A loop phenylalanine marks the binding site on the target, an N-acetyltransferase from Hyphomicrobiales. The site also takes in a helix with several aromatic side chains and a group of strand residues. All structures and outcomes described here come from computational prediction, and none has been measured experimentally.

Target sequence, possibly a single domain of the protein: MGDFKRLGLSAPEPLSEAHDPAGFSSGKPAMDSWLRELAFHNQAYDFSRTFVICDQNGKVRAFYALCAGMILRKDATKKIAPHGSPSEIPVALLARLAVAEDLQGKGVGKALLSNALRNAASASQVVAFRAVMVDAIDDEASAFYRRFGFASTRISPMKLILPMQDIVASLNAAVAR

Starting minibinder of 76 residues: MTEKMFKAAHRFKKLLETLSPEEAARRLVEEVRREFSEEEIRRLFRFFRENPPGLQVNGKVYQVQNYVDLMEEFYR

Predicted structure:
């Protein structure tokens, strides 16, 4: 959290009309266009929540989006879906996470993911989520998420999941350090 | 056009409150056929495939993209 200030960046905060997404460029055009064209509407309809990191001029430099998701018991592992679990298991879906190209490789993605996991854990106190899921778009993204303890579902090696209790344990360990 | 896409997704959510997913999909197609041009319907199905909202209804979550093939079947 404190490292954002040293880079001239805000802490992650909810997307609002004060933020300027127009020049955002992650190197992934689909991510860039989603932020520019769809993020506000998704938020207005409560389909997802978008969080942004901005520079001192209010320009968006990184973002993620969280929404409600589900995994079928048959597609989950025993850790997520022990015997007796419901057939449809609620999860928080980290639908998108992107960092501006010129900020990549500086720890912003790690810090942003840590914030996303903290927000998902907080939300799980009000609405039950068994885990956080992500869709990794390529092998690099998959390796990134696996370093945080995400593991493959039975759906696909690119659909990864992290149990909520592991997230909470990891966040508590980070605070103790 | 974007507003029409999100209104259609919200309508599907409302239909799921009382109907099975198959019945909700059929009903949505009937309604959009009356209200949308053919081009708009093609764009709606693309939107549902590429930018699907997760719809939370009665404690369950429906991924709209999972129903697009069925919607296209009903549209034909």
């Amino acid at each position: 959290m404190g490292d954002f200030k040293r880079l001239g960046l805000s802490a992650p905060e909810p997307l609002s009309e004060a933020h300027d997404p127009a020049g955002f460029s992650s190197g992934k055009p689909a991510m860039d266009s989603w932020l520019r064209e769809l993020a506000f509407h998704n938020q207005a309809y409560d389909f997802s929540r978008t969080f942004v990191i901005c520079d001192q001029n209010g320009k968006v430099r990184a973002f993620y989006a969280l929404c409600a998701g589900m995994i079928l018991r048959k597609d989950a592992t025993k850790k997520i879906a022990p015997h007796g679990s419901p057939s449809e298991i609620p999860v928080a879906l980290l639908a998108r996470l992107a960092v501006a190209e010129d900020l990549q490789g500086k720890g912003v993605g790690k810090a942003l993911l840590s914030n996303a996991l903290r927000n998902a854990a907080s939300a799980s106190q009000v609405v039950a989520f068994r885990a956080v899921m992500v869709d990794a778009i390529d092998d690099e993204a998959s390796a990134f998420y696996r370093r945080f303890g995400f593991a493959s579902t039975r759906i696909s090696p690119m659909k990864l999941i992290l149990p909520m209790q592991d997230i909470v344990a990891s966040l508590n360990a980070a605070v103790a350090r | 056009m974007t507003e029409k896409m999100f209104k259609a997704a919200h309508r599907f959510k409302k239909l799921l409150e009382t109907l099975s997913p198959e019945e909700a999909a059929r009903r949505l197609v009937e309604e959009v056929r009356r209200e949308f041009s053919e081009e708009e319907i093609r764009r709606l199905f693309r939107f549902f495939r590429e930018n699907p909202p997760g719809l939370q209804v009665n404690g369950k979550v429906y991924q709209v993209q999972n129903y697009v093939d069925l919607m296209e079947e009903f549209y034909r």

Initially, the binder's first helix sets F6 among target L38, H41, N42, Y45 and F47. Binder A9, P53 and L55 also surround target F47, while K60 on the second strand pairs with target E88. Each mutant is built on the best design so far and judged against it.

## Mutant 1

K to Y at position 7 is predicted to be deleterious. The lysine, on the first helix, only grazes target Y45, yet with tyrosine the binder can no longer be placed reliably. So slight a contact does not explain the loss.

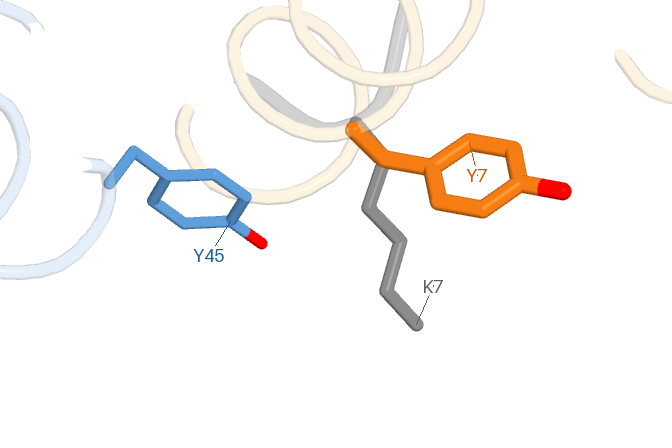
K to Y at position 7 beside target Y45, with the old side chain gray, the new one orange and the target blue. Only one of the repeated predictions is pictured each time, with dashes for its possible hydrogen bonds; only those that persist from model to model count as bonds in the text.

## Mutant 2

Combining K to E at position 7, A to V at 9, N to G at 51 and V to P at 61 is predicted to be damaging. Previously, A9 met target F47, N51 met target L38, and V61 lay along target A68, G69 and M70. No dependable complex now emerges. Proline may disrupt the second strand, but its effect is not isolated.

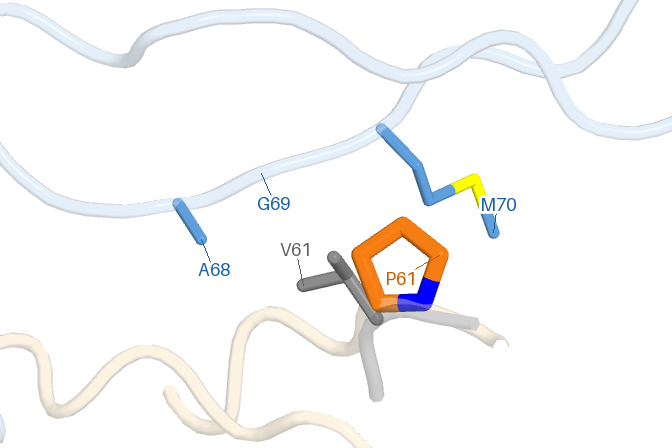
V to P at position 61, with target A68, G69 and M70.

## Mutant 3

T to R at position 2, F to R at 6, K to E at 7 and H to E at 10 are together predicted to be deleterious. The original side chains faced the target helix, with T2 against its H41, H10 against its Y45 and F6 in between. The mutant's placement is uncertain, perhaps because charged groups suit this largely aromatic surface poorly.

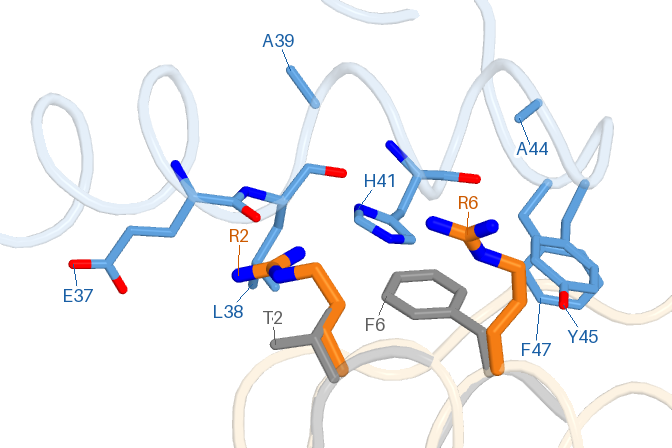
F to R at position 6 and T to R at 2, overlaid on the earlier pose near target L38, H41, Y45 and F47.

## Mutant 4

The prediction for F to Y at position 6 is that it is damaging. Phenylalanine nestles between the target helix and target F47, whereas tyrosine yields no convincing bound arrangement. The pocket may lack room or a hydrogen-bond partner for the added hydroxyl.

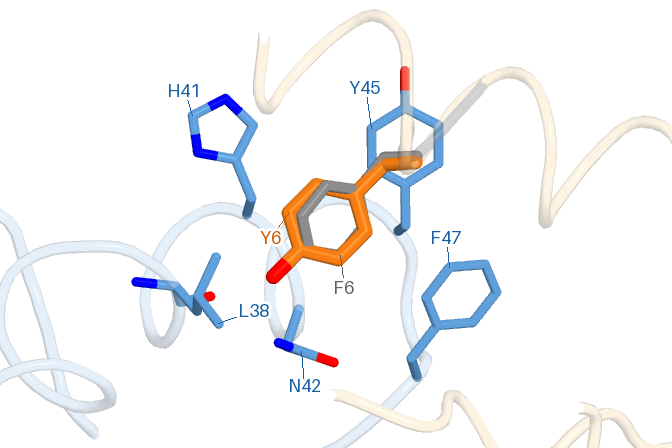
F to Y at position 6, overlaid on the earlier pose among target L38, H41, N42, Y45 and F47.

## Mutant 5

F to M at position 47, in the binder's third helix, is predicted to be beneficial and is carried forward. The phenylalanine only brushed target L38, and methionine makes no lasting contact. Binder N51 now rests against target W34, so the benefit may be indirect.

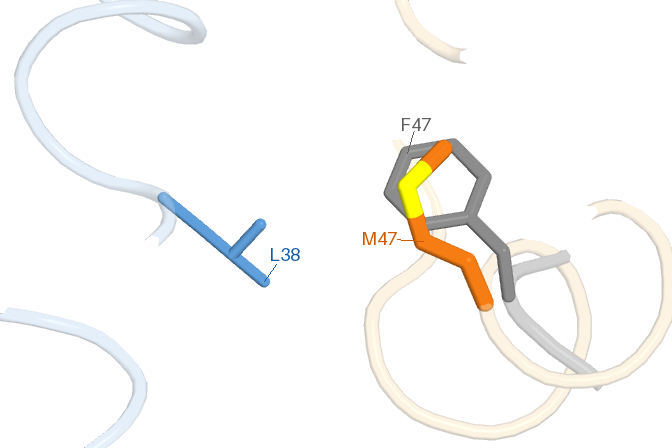
F to M at binder position 47, near target L38.

## Mutant 6

T to I at position 2 is predicted to be advantageous, and it is retained. Isoleucine keeps threonine's contact with target H41 and also reaches target L38, plausibly extending the nonpolar packing around binder F6. Elsewhere, binder Q63 gains a hydrogen bond to the backbone of target M70.

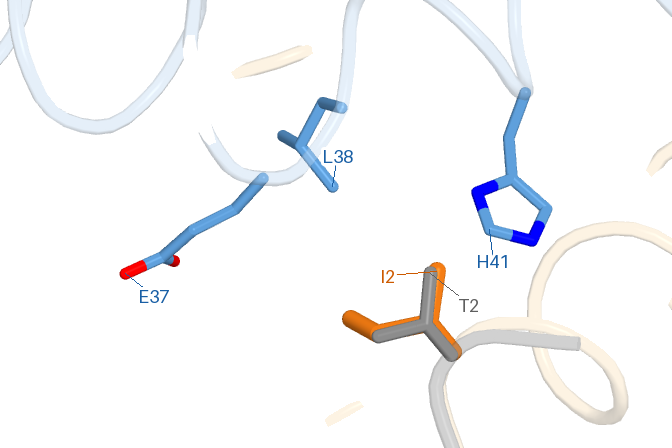
T to I at position 2, with target E37, L38 and H41.

## Mutant 7

On the first strand, L to Y at position 55 is predicted to be deleterious. Both side chains lie against target F47, so the contacts leave the result unexplained, though tyrosine may be too bulky here.

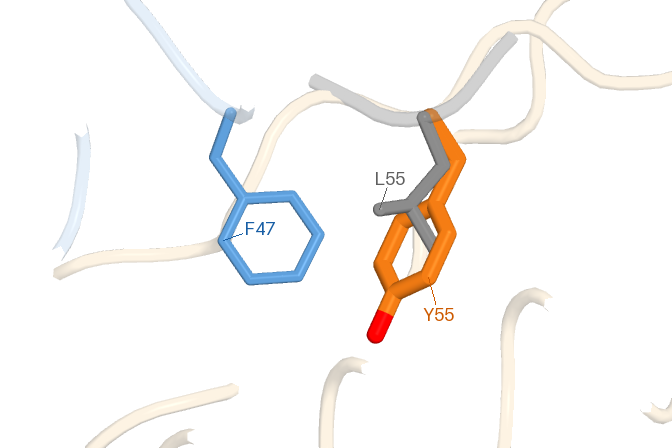
L to Y at position 55, beside target F47.

## Mutant 8

K to T at position 60 is predicted to be severely damaging. Lysine formed a salt bridge with target E88, which short, uncharged threonine cannot reproduce. That loss may be why the binder finds no reliable position.

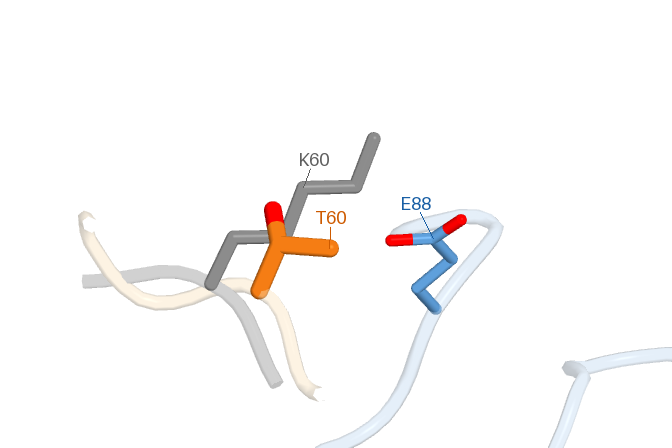
K to T at position 60, with target E88.

## Mutant 9

K to F at position 7 has a strongly deleterious predicted effect. The lysine's marginal contact with target Y45 gives way to an uncertain complex. As tyrosine also fared poorly, aromatic rings appear unsuitable here, for reasons the contacts do not reveal.

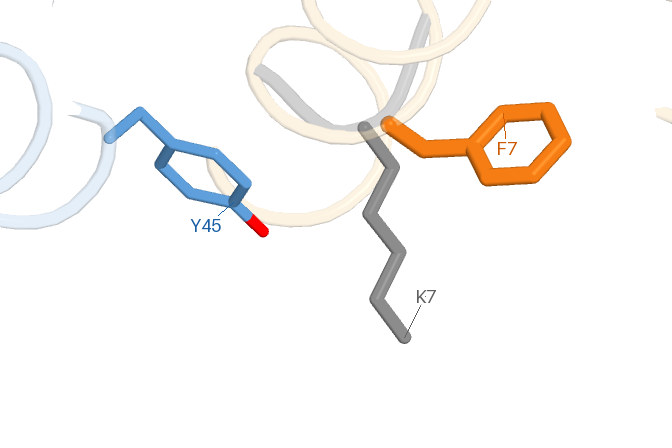
K to F at position 7, overlaid on the earlier pose beside target Y45.

## Mutant 10

P to M at position 53, in the loop before the first strand, is predicted to be highly advantageous and joins the best design so far. Methionine contacts target F47 as proline did, but the surroundings change. Binder N51 now hydrogen-bonds to target W34 and N42, giving up its packing against W34 and a bond to target R96. The backbone of binder E50 bonds to R96 instead, and binder E3 loses a bond to target H41. Removing proline's rigid ring may let the loop settle into a better polar network.

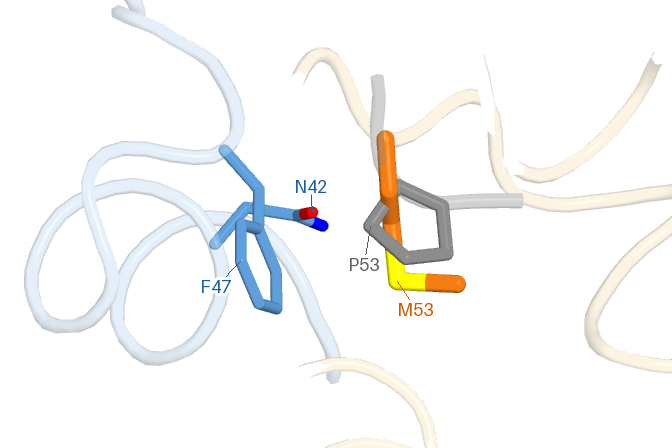
P to M at position 53, with target N42 and F47.

## Mutant 11

Together, F to E at position 6, H to Y at 10, E to Y at 50 and N to W at 66 are predicted to be very damaging. Beforehand, F6 and H10 lay against the target helix, the E50 backbone bonded to target R96, and N66 bonded to the backbone of target M70. No trustworthy complex remains. A charge in the pocket that held F6 is a likely cause, though any of the substitutions could contribute.

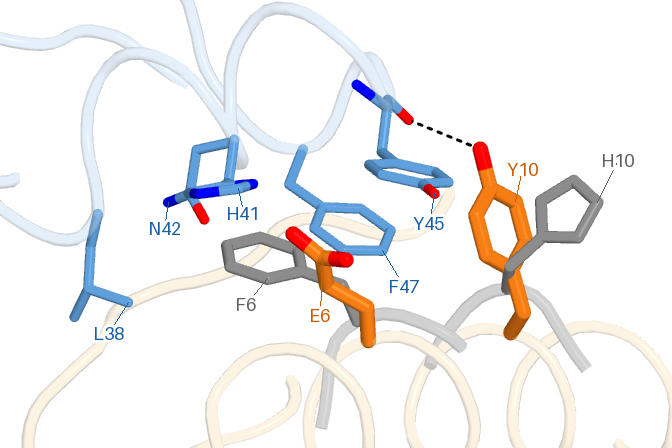
F to E at position 6 and H to Y at 10, with target L38, H41, N42, Y45 and F47.

## Mutant 12

M to W at position 53 is predicted to be strongly deleterious. Tryptophan still meets target F47 and adds a hydrogen bond to target N42, while binder V61 gains contact with target M70. However, binder N51 loses its hold on target L38 and N42, and the backbone bond between binder G54 and target F47 disappears. The large ring seems to make its own bond at its neighbors' expense.

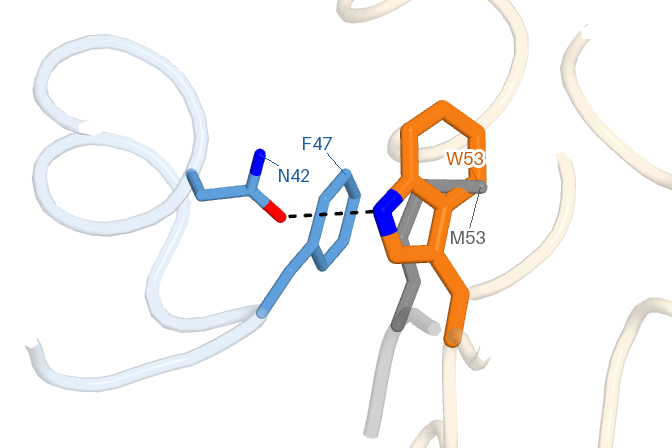
M to W at position 53, with target N42 and F47.

## Mutant 13

The set of G to D at position 54, L to A at 55, Q to K at 56 and N to Y at 66 is predicted to be severely damaging. G54 and L55 had held target F47 by backbone bonding and packing, respectively, while Q56 skimmed target V127 and N66 bonded to the target M70 backbone. The mutant has no well-defined placement, possibly because the first strand loses its grip, although the individual effects cannot be separated.

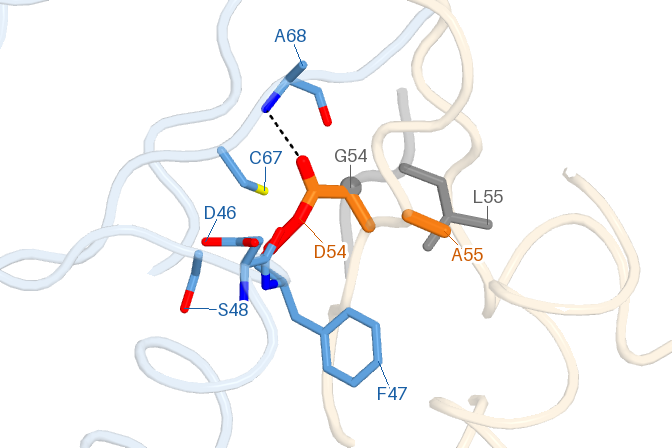
G to D at position 54 and L to A at 55, with target D46, F47, C67 and A68.

## Mutant 14

For K to I at position 60, the predicted effect is highly deleterious. The salt bridge to target E88 is lost, and isoleucine finds no consistent partner. Both polar and nonpolar replacements have now fared badly, suggesting that lysine's charge and reach are what matter.

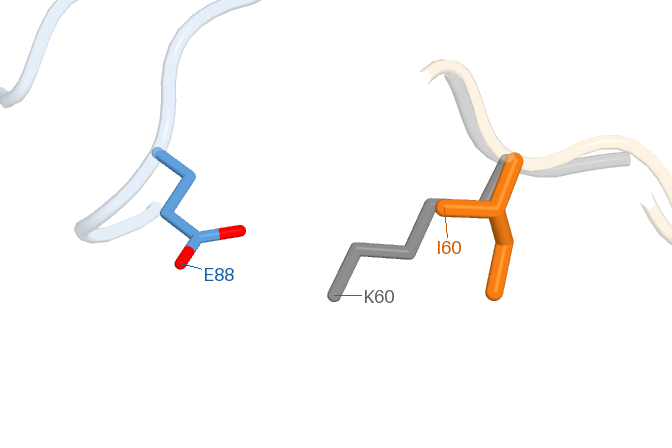
K to I at position 60, with target E88.

## Mutant 15

K to E at position 14, M to F at 47, Q to I at 56 and V to T at 61 are jointly predicted to be beneficial, and all are kept. Threonine preserves valine's packing against target A68 and adds a hydrogen bond to the backbone of target G69. The restored binder F47 now leans on target L38, I56 lightly touches target A68 and V127, and position 14 still has no stable contact. The new bond and packing may both help, but no single substitution can be credited.

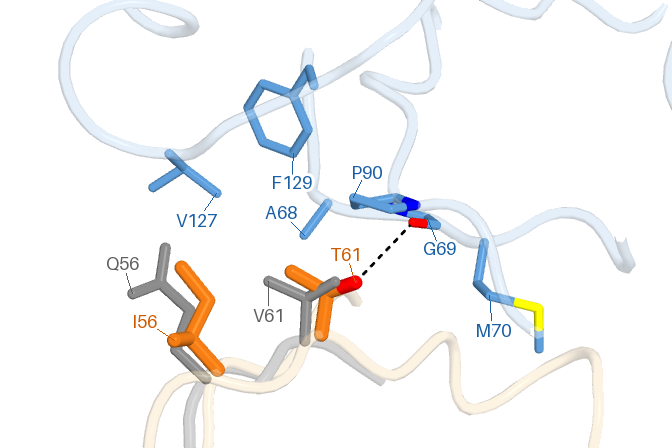
V to T at position 61 and Q to I at 56, with target A68, G69, M70 and V127.

## Mutant 16

In combination, H to F at position 10, N to Y at 51, T to N at 61 and N to W at 66 are predicted to be strongly damaging. Packing expands: F10 reaches target F47 as well as Y45, W66 lies against target M70, and binder I56 settles onto target A68. N61 keeps threonine's contacts. Y51, however, lies against target W34 and L38 without asparagine's hydrogen bonds, and binder E50 loses its backbone bond to target R96. Added packing apparently fails to compensate for this polar network.

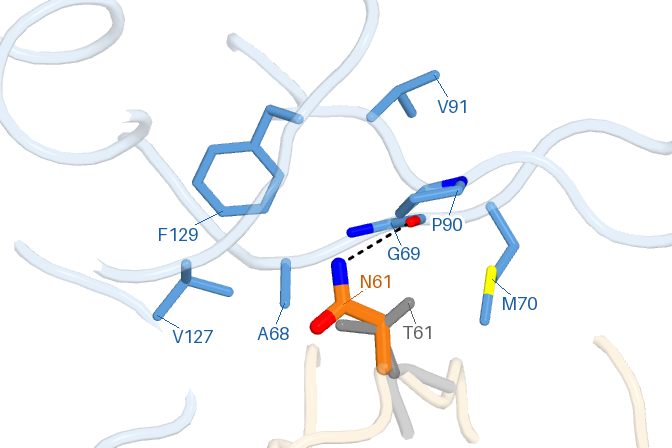
T to N at position 61, with target A68, G69 and M70.

## The resulting design

Mutant 15 is the best overall, with predicted binding far better than that of the starting design. It carries T to I at position 2, K to E at 14, P to M at 53, Q to I at 56 and V to T at 61, and its interface is modelled with confidence.

Final sequence: MIEKMFKAAHRFKELLETLSPEEAARRLVEEVRREFSEEEIRRLFRFFRENPMGLIVNGKTYQVQNYVDLMEEFYR

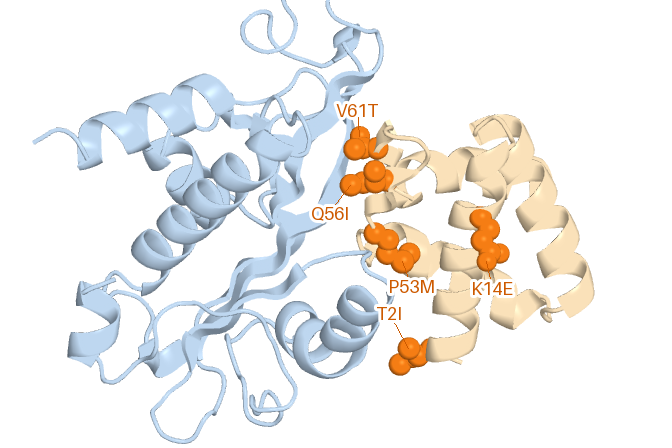
The final complex, with the target pale blue, the binder pale orange and side chains that differ from the start as orange spheres.

The predictions favor a binder that surrounds target F47 with F6, A9, M53 and L55 and bonds to its backbone through G54. Along the target helix, they favor phenylalanine at position 6, supported by nonpolar isoleucine at 2. The binder loop does best with flexible methionine at 53, accompanied by hydrogen bonds from N51 to target W34 and N42 and from the E50 backbone to target R96. On the second strand, the preference is for positively charged lysine at 60 opposite target E88, and possibly for threonine at 61, which both packs and hydrogen-bonds.

The predictions disfavor tyrosine at positions 6 and 55, aromatic rings at 7, tryptophan at 53 and uncharged replacements at 60. Less certainly, since these came in combinations, they also argue against charge at 6, proline at 61 and trading the hydrogen bonds of N51 for aromatic bulk.